Mutations in a minibinder against PhnG

The target is PhnG, a phosphonate metabolism protein and predicted C-P lyase subunit from Desulfobacteraceae.

Target sequence: MEIKKTTRKKWMELLATASLKDLKTAQKNLNAEIDYEYIVKPETGMLMVQARADGSHSRFHLGEMSVSKCVLKVQEQYIGYAMTAGSDPAHSELAALFDGLLQTPEYHDVIKTNLINKLAEKQIKKDIKLEQEVAETRVEFFTLKRGE

Starting binder sequence: MSEEEEEENKEILIDFFIAIAKKAGMSKEQIKKVAEKLKNYSFEELMDMFGEDTPKILEKLIKIAEEQ

Structure prediction before any mutation:
């Protein structure tokens, strides 16, 4: 199956910002046993923000950010990736699973229709509401769309 | 995996590393250098790096930015 790079980046972003509840519901609704194995087990790691004092070469801890990640091999062929901000390894595992399944001929259309399109609608509604709210900080989860 | 699929997967992994560098506060110049150098890495090298603990990944990105 030929999949455009921009299409995959879009569903990866939607999966990264989806609620765990929505991903678990979508997994249950597949009603199928999916064969997959871990390449990178789901884990949360801390990313330390550091600065160096001038002339001392010492580093100072300025802050921390949690990052969750997972890489799966789905059906012995398709590699699914997820990396999300936050401390939710179960979310990263499901996001990676769906990224892998979306690459399969068997599951692409059903998951696009039943999960991805619905997540896209939810994101549009969130974007409209955020534009209407004056003081709220929005946190965006990206699978990797940067520097373009 | 085809050459096209491997290249797409490399770009995805590089985008992950750039996101880490940005969130860690690396400068735009450092991030640009990291992005350029990571393009020369193989898929296996990028995947091995992605599997490391997040603090180790950042240490490697800083070292890459300091090369040359």
């Amino acid at each position: 199956m030929e999949i455009k790079k921009t299409t995959r980046k879009k569903w990866m972003e939607l999966l990264a910002t989806a609620s765990l509840k929505d991903l678990k519901t979508a997994q249950k609704n597949l009603n199928a046993e999916i064969d997959y194995e871990y390449i990178v087990k789901p884990e949360t790691g801390m990313l330390m923000v550091q600065a160096r004092a001038d002339g001392s070469h010492s580093r100072f801890h300025l802050g921390e950010m949690s990052v969750s990640k997972c890489v799966l091999k789905v059906q012995e062929q398709y590699i699914g990736y997820a990396m999300t901000a936050g401390s939710d390894p179960a979310h990263s595992e499901l996001a990676a699973l769906f990224d892998g399944l979306l690459q399969t001929p068997e599951y692409h259309d059903v998951i696009k229709t039943n999960l991805i399109n619905k997540l896209a609608e939810k994101q549009i509604k969130k974007d409209i509401k955020l534009e209407q709210e004056v003081a709220e900080t929005r946190v965006e989860f990206f699978t990797l769309k940067r520097g373009e | 995996m085809s050459e096209e699929e491997e290249e797409e997967n490399k770009e995805i992994l590089i985008d992950f590393f750039i996101a880490i560098a940005k969130k860690a506060g690396m400068s735009k110049e450092q991030i640009k250098k990291v992005a350029e150098k990571l393009k020369n890495y193989s898929f296996e090298e990028l995947m091995d790096m992605f599997g490391e603990d997040t603090p180790k990944i950042l240490e490697k990105l800083i070292k890459i930015a300091e090369e040359q």

Every structure and every effect on binding described here is predicted by computer, not measured.

1. Q: What does p.Glu11Tyr, in the binder's first helix, do to the starting design? A: It is expected to hurt binding. Glu11 rests against the target's Lys5 and forms a salt bridge with it, whereas the tyrosine design has no reliable predicted placement on the target. Tyrosine lacks the negative charge that complements lysine, which may explain the setback. The starting design remains the running best.

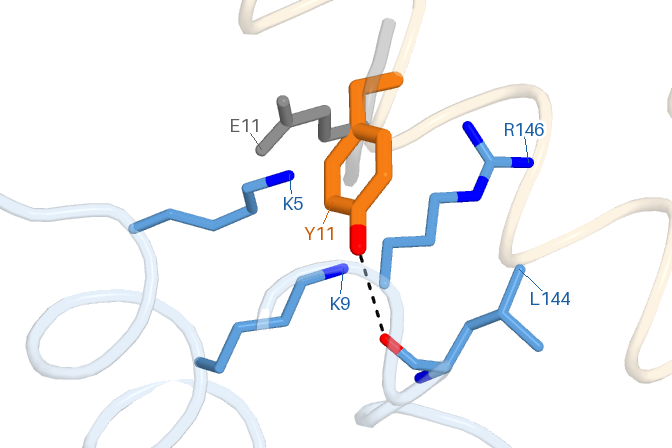
The p.Glu11Tyr site near target Lys5 and Lys9, with the old side chain gray, the new one orange and target residues blue, as in all the close-ups. Each close-up shows one of several predicted models, with close polar atoms joined by dashes; the text counts only contacts that most of the models share.

2. Q: How does p.Met47Tyr fare in the binder's third helix? A: This mutation is expected to hurt. Met47 lies against a hydrophobic patch made of the target's Ile39, Val71 and Tyr81. With tyrosine there, the binding arrangement becomes uncertain. A flexible methionine can bend to fit such a patch, and a rigid ring with a polar tip probably cannot.

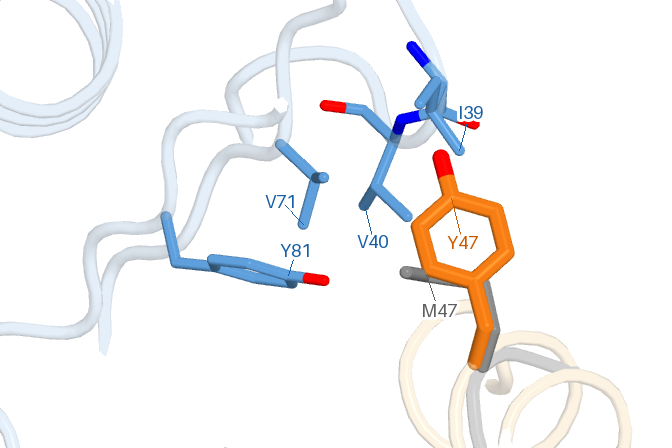
The p.Met47Tyr design laid onto the earlier design's pose, with target Ile39, Val40, Val71 and Tyr81.

3. Q: What happens with p.Asn9Tyr, in the first helix? A: The change is expected to hurt relative to the running best. The binder's Asn9 hydrogen-bonds to target Arg8 and sits against target Tyr81, while no dependable complex emerges for Tyr9. The ring may be too large for a spot that suits a compact polar amide.

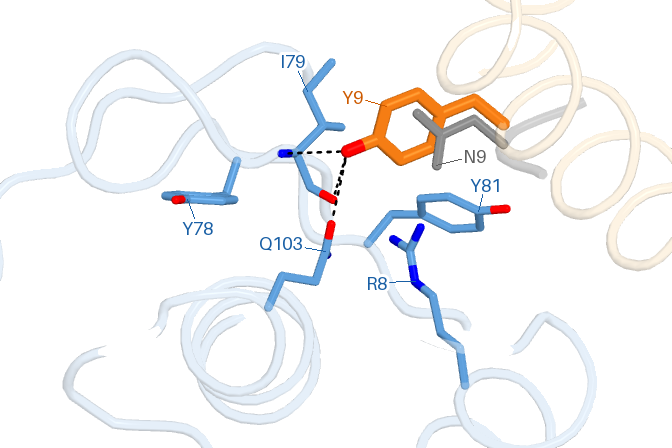
Close-up of p.Asn9Tyr with target Arg8, Ile79 and Tyr81.

4. Q: What is the effect of p.Phe50Leu in the third helix? A: Leucine here is expected to hurt. The binder's Phe50 presses its side chain against target Lys69 and Val71, and its backbone hydrogen-bonds to Lys69. The leucine design cannot be positioned with confidence. Leucine is still hydrophobic, so the missing ingredient may be the broad, flat face of the ring.

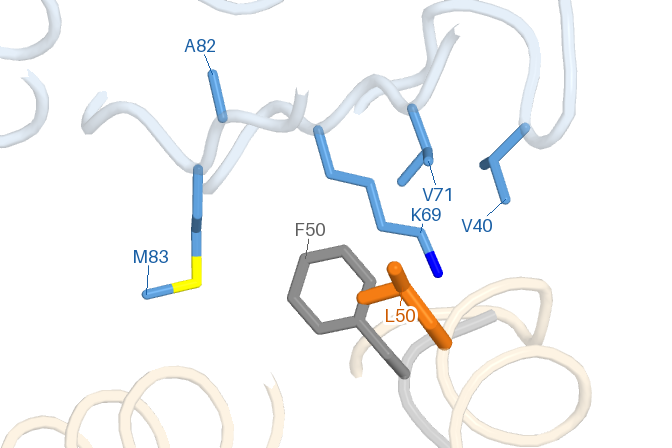
Close-up of p.Phe50Leu with target Val40, Lys69, Val71 and Met83.

5. Q: And p.Leu13Asn, back in the first helix? A: It is expected to hurt greatly. The binder's Leu13 lies against the ring of target Tyr81, and with asparagine the predicted docking is unreliable. A polar amide is probably a poor substitute for that hydrophobic contact, and asparagine also favors helices less than leucine does. The starting design is still the running best.

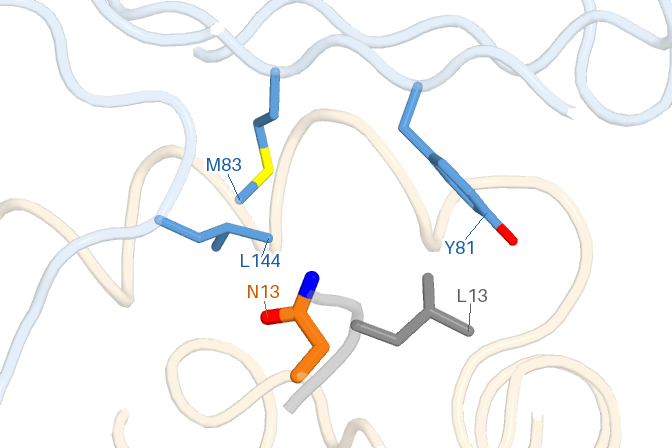
The p.Leu13Asn design laid onto the earlier design's pose, with target Tyr81 and Met83.

6. Q: What comes of p.Gln30Asp, in the binder's second helix? A: The mutation is expected to help greatly. Gln30 has no lasting contact with the target, but Asp30 forms a salt bridge with target Arg52. Elsewhere, binder Asn9 gains a hydrogen bond to target Tyr81, and binder Glu11 stops resting against target Lys5. The new charge pair plausibly anchors another part of the binder, though the distant shifts may contribute too. This design becomes the running best, and Asp30 is carried forward.

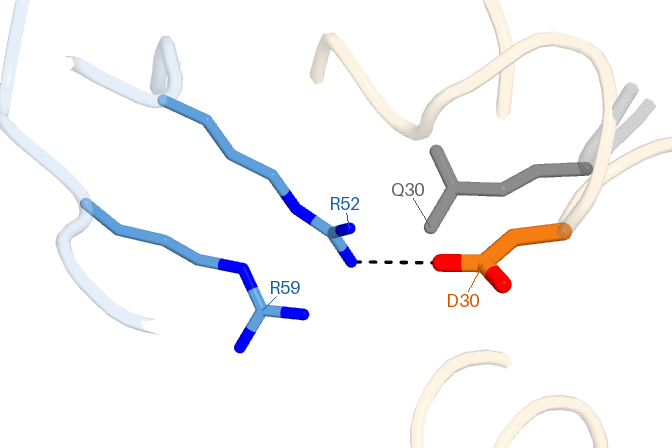
Close-up of p.Gln30Asp with target Arg52 and Arg59.

7. Q: On this new background, what does p.Lys10Arg do in the first helix? A: The swap is expected to hurt a great deal. Neither the binder's lysine nor the arginine replacing it keeps up any contact with the target, and both are positively charged. The contacts do not explain this result.

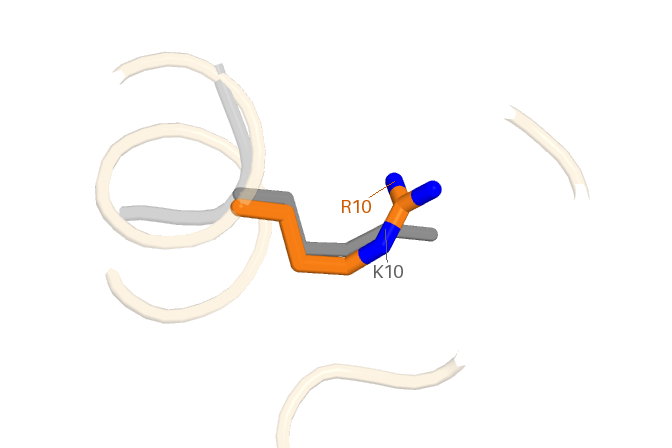
Close-up of p.Lys10Arg, with no target residue near enough to be drawn.

8. Q: How does p.Phe50Leu fare with Asp30 in place? A: This time it is expected to hurt severely. In the running best, binder Phe50 reaches target Met83 as well as Lys69 and Val71, and keeps its backbone hydrogen bond to Lys69. Leucine again leaves the complex poorly defined. A loss on both backgrounds supports the idea that this surface needs the area of an aromatic ring.

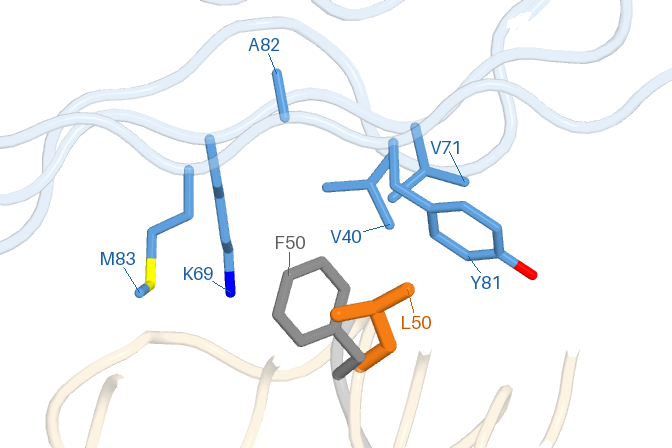
Close-up of p.Phe50Leu with target Lys69, Val71, Tyr81 and Met83.

9. Q: What about p.Leu13Phe in the first helix? A: Phenylalanine is expected to hurt badly. Where the binder's Leu13 fits against target Tyr81, the larger ring yields no trustworthy arrangement. Since polar asparagine and hydrophobic phenylalanine both lose here, the position seems to depend on leucine's size and shape as well as its nonpolar character.

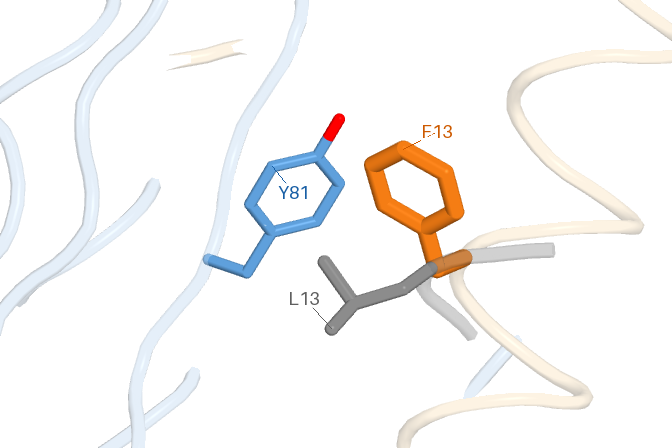
Close-up of p.Leu13Phe with target Tyr81.

10. Q: What follows from p.Glu8Arg, also in the first helix? A: Reversing this charge is expected to hurt considerably. The binder's Glu8 forms a salt bridge with the target's Arg8, and the mutated binder has no clear predicted position. The likely reason is that an attraction gives way to repulsion between arginines.

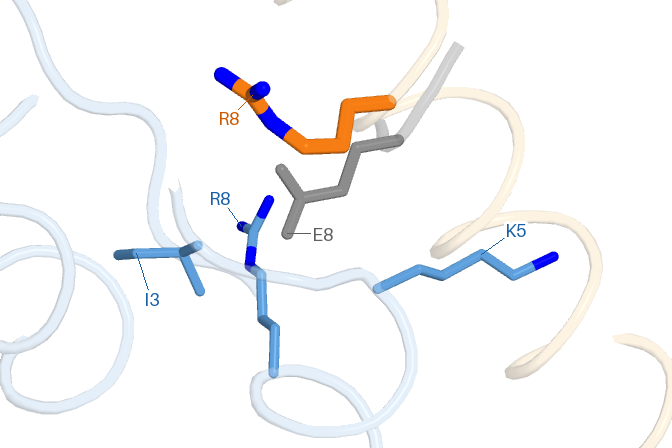
Close-up of p.Glu8Arg with target Ile3, Lys5 and Arg8.

11. Q: How does the third helix respond to p.Phe50Gln? A: The mutation is expected to hurt greatly. It removes the binder's ring from target Lys69, Val71 and Met83, and the resulting complex is uncertain. Glutamine could in principle make the same backbone hydrogen bond to Lys69, as could leucine. Their shared losses therefore point to the phenylalanine side chain as the important feature.

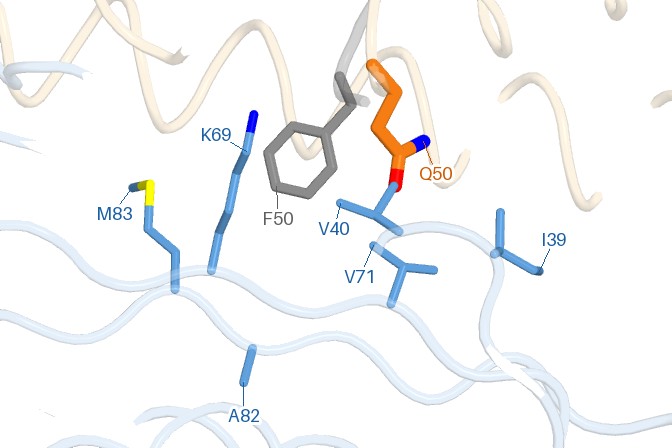
Close-up of p.Phe50Gln with target Val40, Lys69, Val71 and Met83.

12. Q: What does p.Ala24Ile do near the end of the first helix? A: It is expected to hurt by a wide margin. The binder's Ala24 touches target Leu47, and its backbone hydrogen-bonds to the backbone of target Gln50. Isoleucine gives no convincing fit. Backbone pairing requires a close approach, which a bulky branched side chain may obstruct.

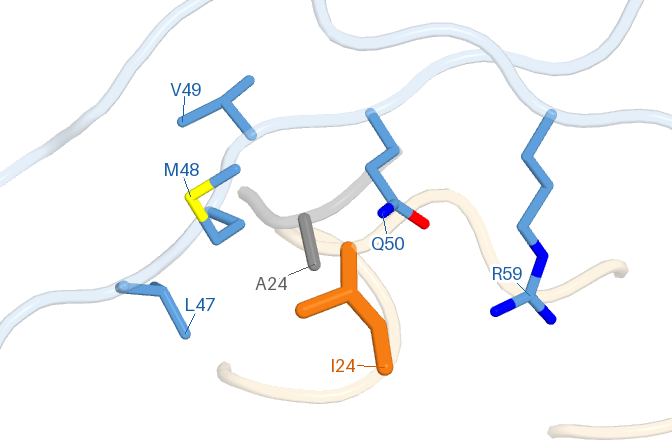
Close-up of p.Ala24Ile with target Leu47, Val49 and Gln50.

13. Q: What is the result of p.Ile12Val in the first helix? A: Trimming this side chain is expected to hurt sharply. The binder's Ile12 nestles among target Arg8, Met12 and Tyr81, whereas the valine design cannot be placed reliably. Valine is only one carbon smaller, suggesting that isoleucine's full reach is needed to fill this space.

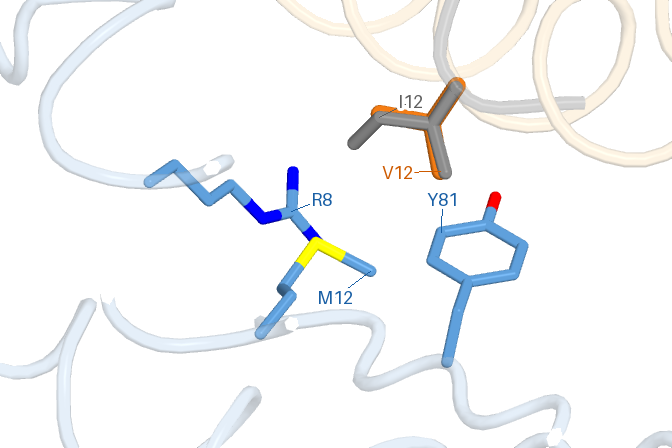
Close-up of p.Ile12Val with target Arg8, Met12 and Tyr81.

14. Q: How does p.Pro55Lys fare in the binder's fourth helix? A: Lysine is expected to hurt greatly. Both the old and new side chains only graze target Met46. Farther away, however, binder Asn9 loses its hydrogen bond to target Tyr81, and binder Phe16 loses contact with target Ala82. Proline's rigidity may help set the binder's shape, so that replacing it disturbs distant contacts.

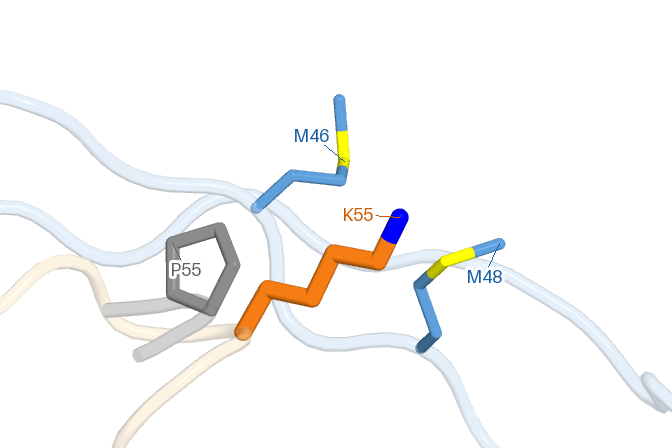
Close-up of p.Pro55Lys with target Met46 and Met48.

15. Q: What happens with p.Phe16Trp, midway along the first helix? A: The larger ring system is expected to hurt substantially. The binder's Phe16 is surrounded by target Met12, Tyr81, Ala82 and Met83. With tryptophan, no well-defined complex is predicted. Phenylalanine probably fills this hydrophobic site already, leaving little room for more bulk.

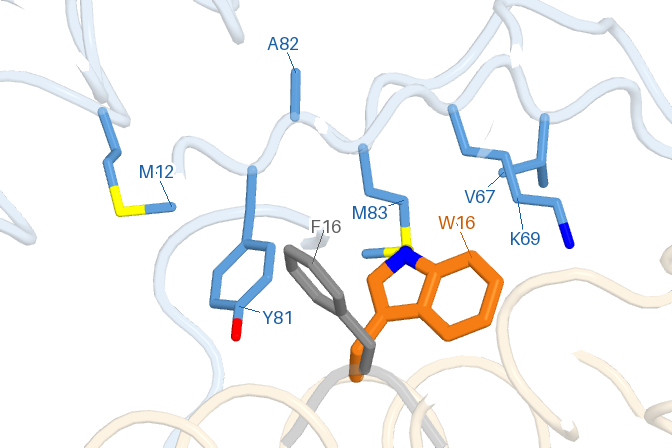
Close-up of p.Phe16Trp with target Met12, Tyr81, Ala82 and Met83.

16. Q: And p.Gly25Tyr, in the loop after the first helix? A: This change is expected to hurt a great deal. The binder's Gly25 just brushes target Gln50, and the tyrosine design has no dependable position on the target. So slight a contact explains little. Glycine may instead permit a tight backbone turn that tyrosine would strain, right beside the backbone pairing of binder Ala24.

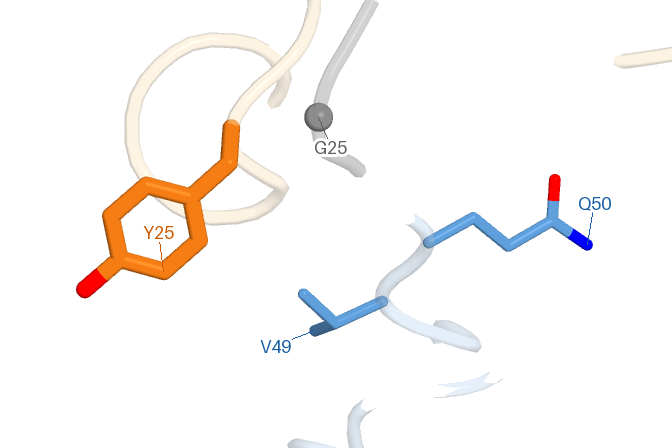
The p.Gly25Tyr design laid onto the earlier design's pose, with target Val49 and Gln50.

17. Q: What does p.Ser27Asp do in the same loop? A: It is expected to hurt greatly. The binder's Ser27 has no persistent target contact, while Asp27 gains a salt bridge with target Arg52, so the contacts alone do not account for the loss. One possibility is that Asp27 competes with, or repels, the binder's nearby Asp30, which pairs with the same arginine in the running best.

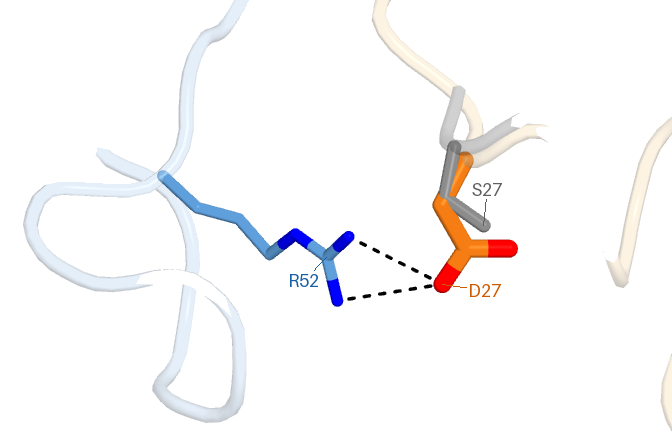
Close-up of p.Ser27Asp with target Arg52.

18. Q: What is the effect of p.Thr54Ile in the fourth helix? A: Isoleucine is expected to help. The binder's Thr54 lies against target Gly45 and Leu47. Ile54 keeps those contacts and extends to target Val67 and Lys69. It retains threonine's branching but trades the hydroxyl for a longer hydrocarbon arm, which likely suits this largely nonpolar strand surface. The design, now carrying Asp30 and Ile54, becomes the running best.

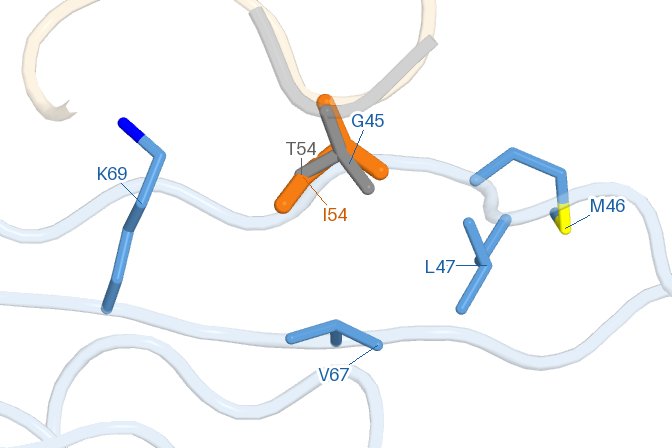
Close-up of p.Thr54Ile with target Gly45, Leu47, Val67 and Lys69.

19. Q: How does p.Gly51Ser fare in the third helix? A: It is expected to make essentially no difference. The binder's Gly51 lightly touches target Val40 and Lys69, and serine adds only a similarly faint contact with target Glu43. There appears to be room for a small side chain but little to gain from this one. The running best keeps its glycine.

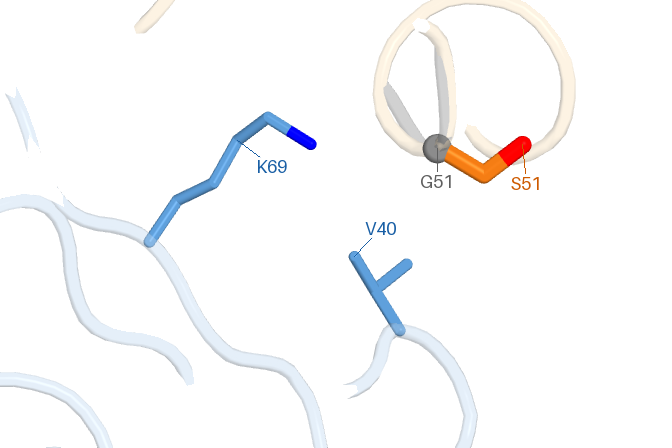
Close-up of p.Gly51Ser with target Val40 and Lys69.

The best design overall combines p.Gln30Asp and p.Thr54Ile. It is predicted to bind far better than the starting design, and its interface is modelled with confidence.

Final binder sequence: MSEEEEEENKEILIDFFIAIAKKAGMSKEDIKKVAEKLKNYSFEELMDMFGEDIPKILEKLIKIAEEQ

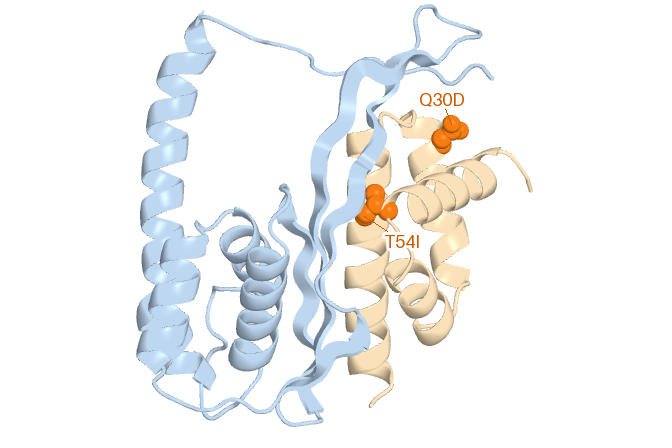
The whole final complex, with the target pale blue, the binder pale orange and the side chains that differ from the start shown as orange spheres.

What the predictions favor against PhnG is closely fitted hydrophobic packing across its strands. Binder Ile12, Leu13, Phe16 and Met47 gather around target Tyr81, while binder Phe50 covers target Lys69, Val71 and Met83. Every replacement tried at these positions is expected to hurt, so the preference is for branched aliphatic residues of the original size at 12 and 13, phenylalanine at 16 and 50, and flexible methionine at 47. Target Leu47 is met by binder Ile20 and Leu58, both untested, and by position 54, where isoleucine is favored over threonine.

Around that core, the predictions favor an acid at binder position 8 facing target Arg8, a compact amide at 9 beside target Tyr81, and a small residue at 24 for backbone pairing with target Gln50. They also favor aspartate at binder position 30, although its salt bridge to target Arg52 is not among the contacts seen in the final model. They argue against crowding the fitted sites with larger rings, making them smaller or polar, and adding another acid at binder position 27. Binder Lys10, Glu11, Gly25 and Pro55 are also best kept, as even residues with little or no target contact can matter to predicted binding.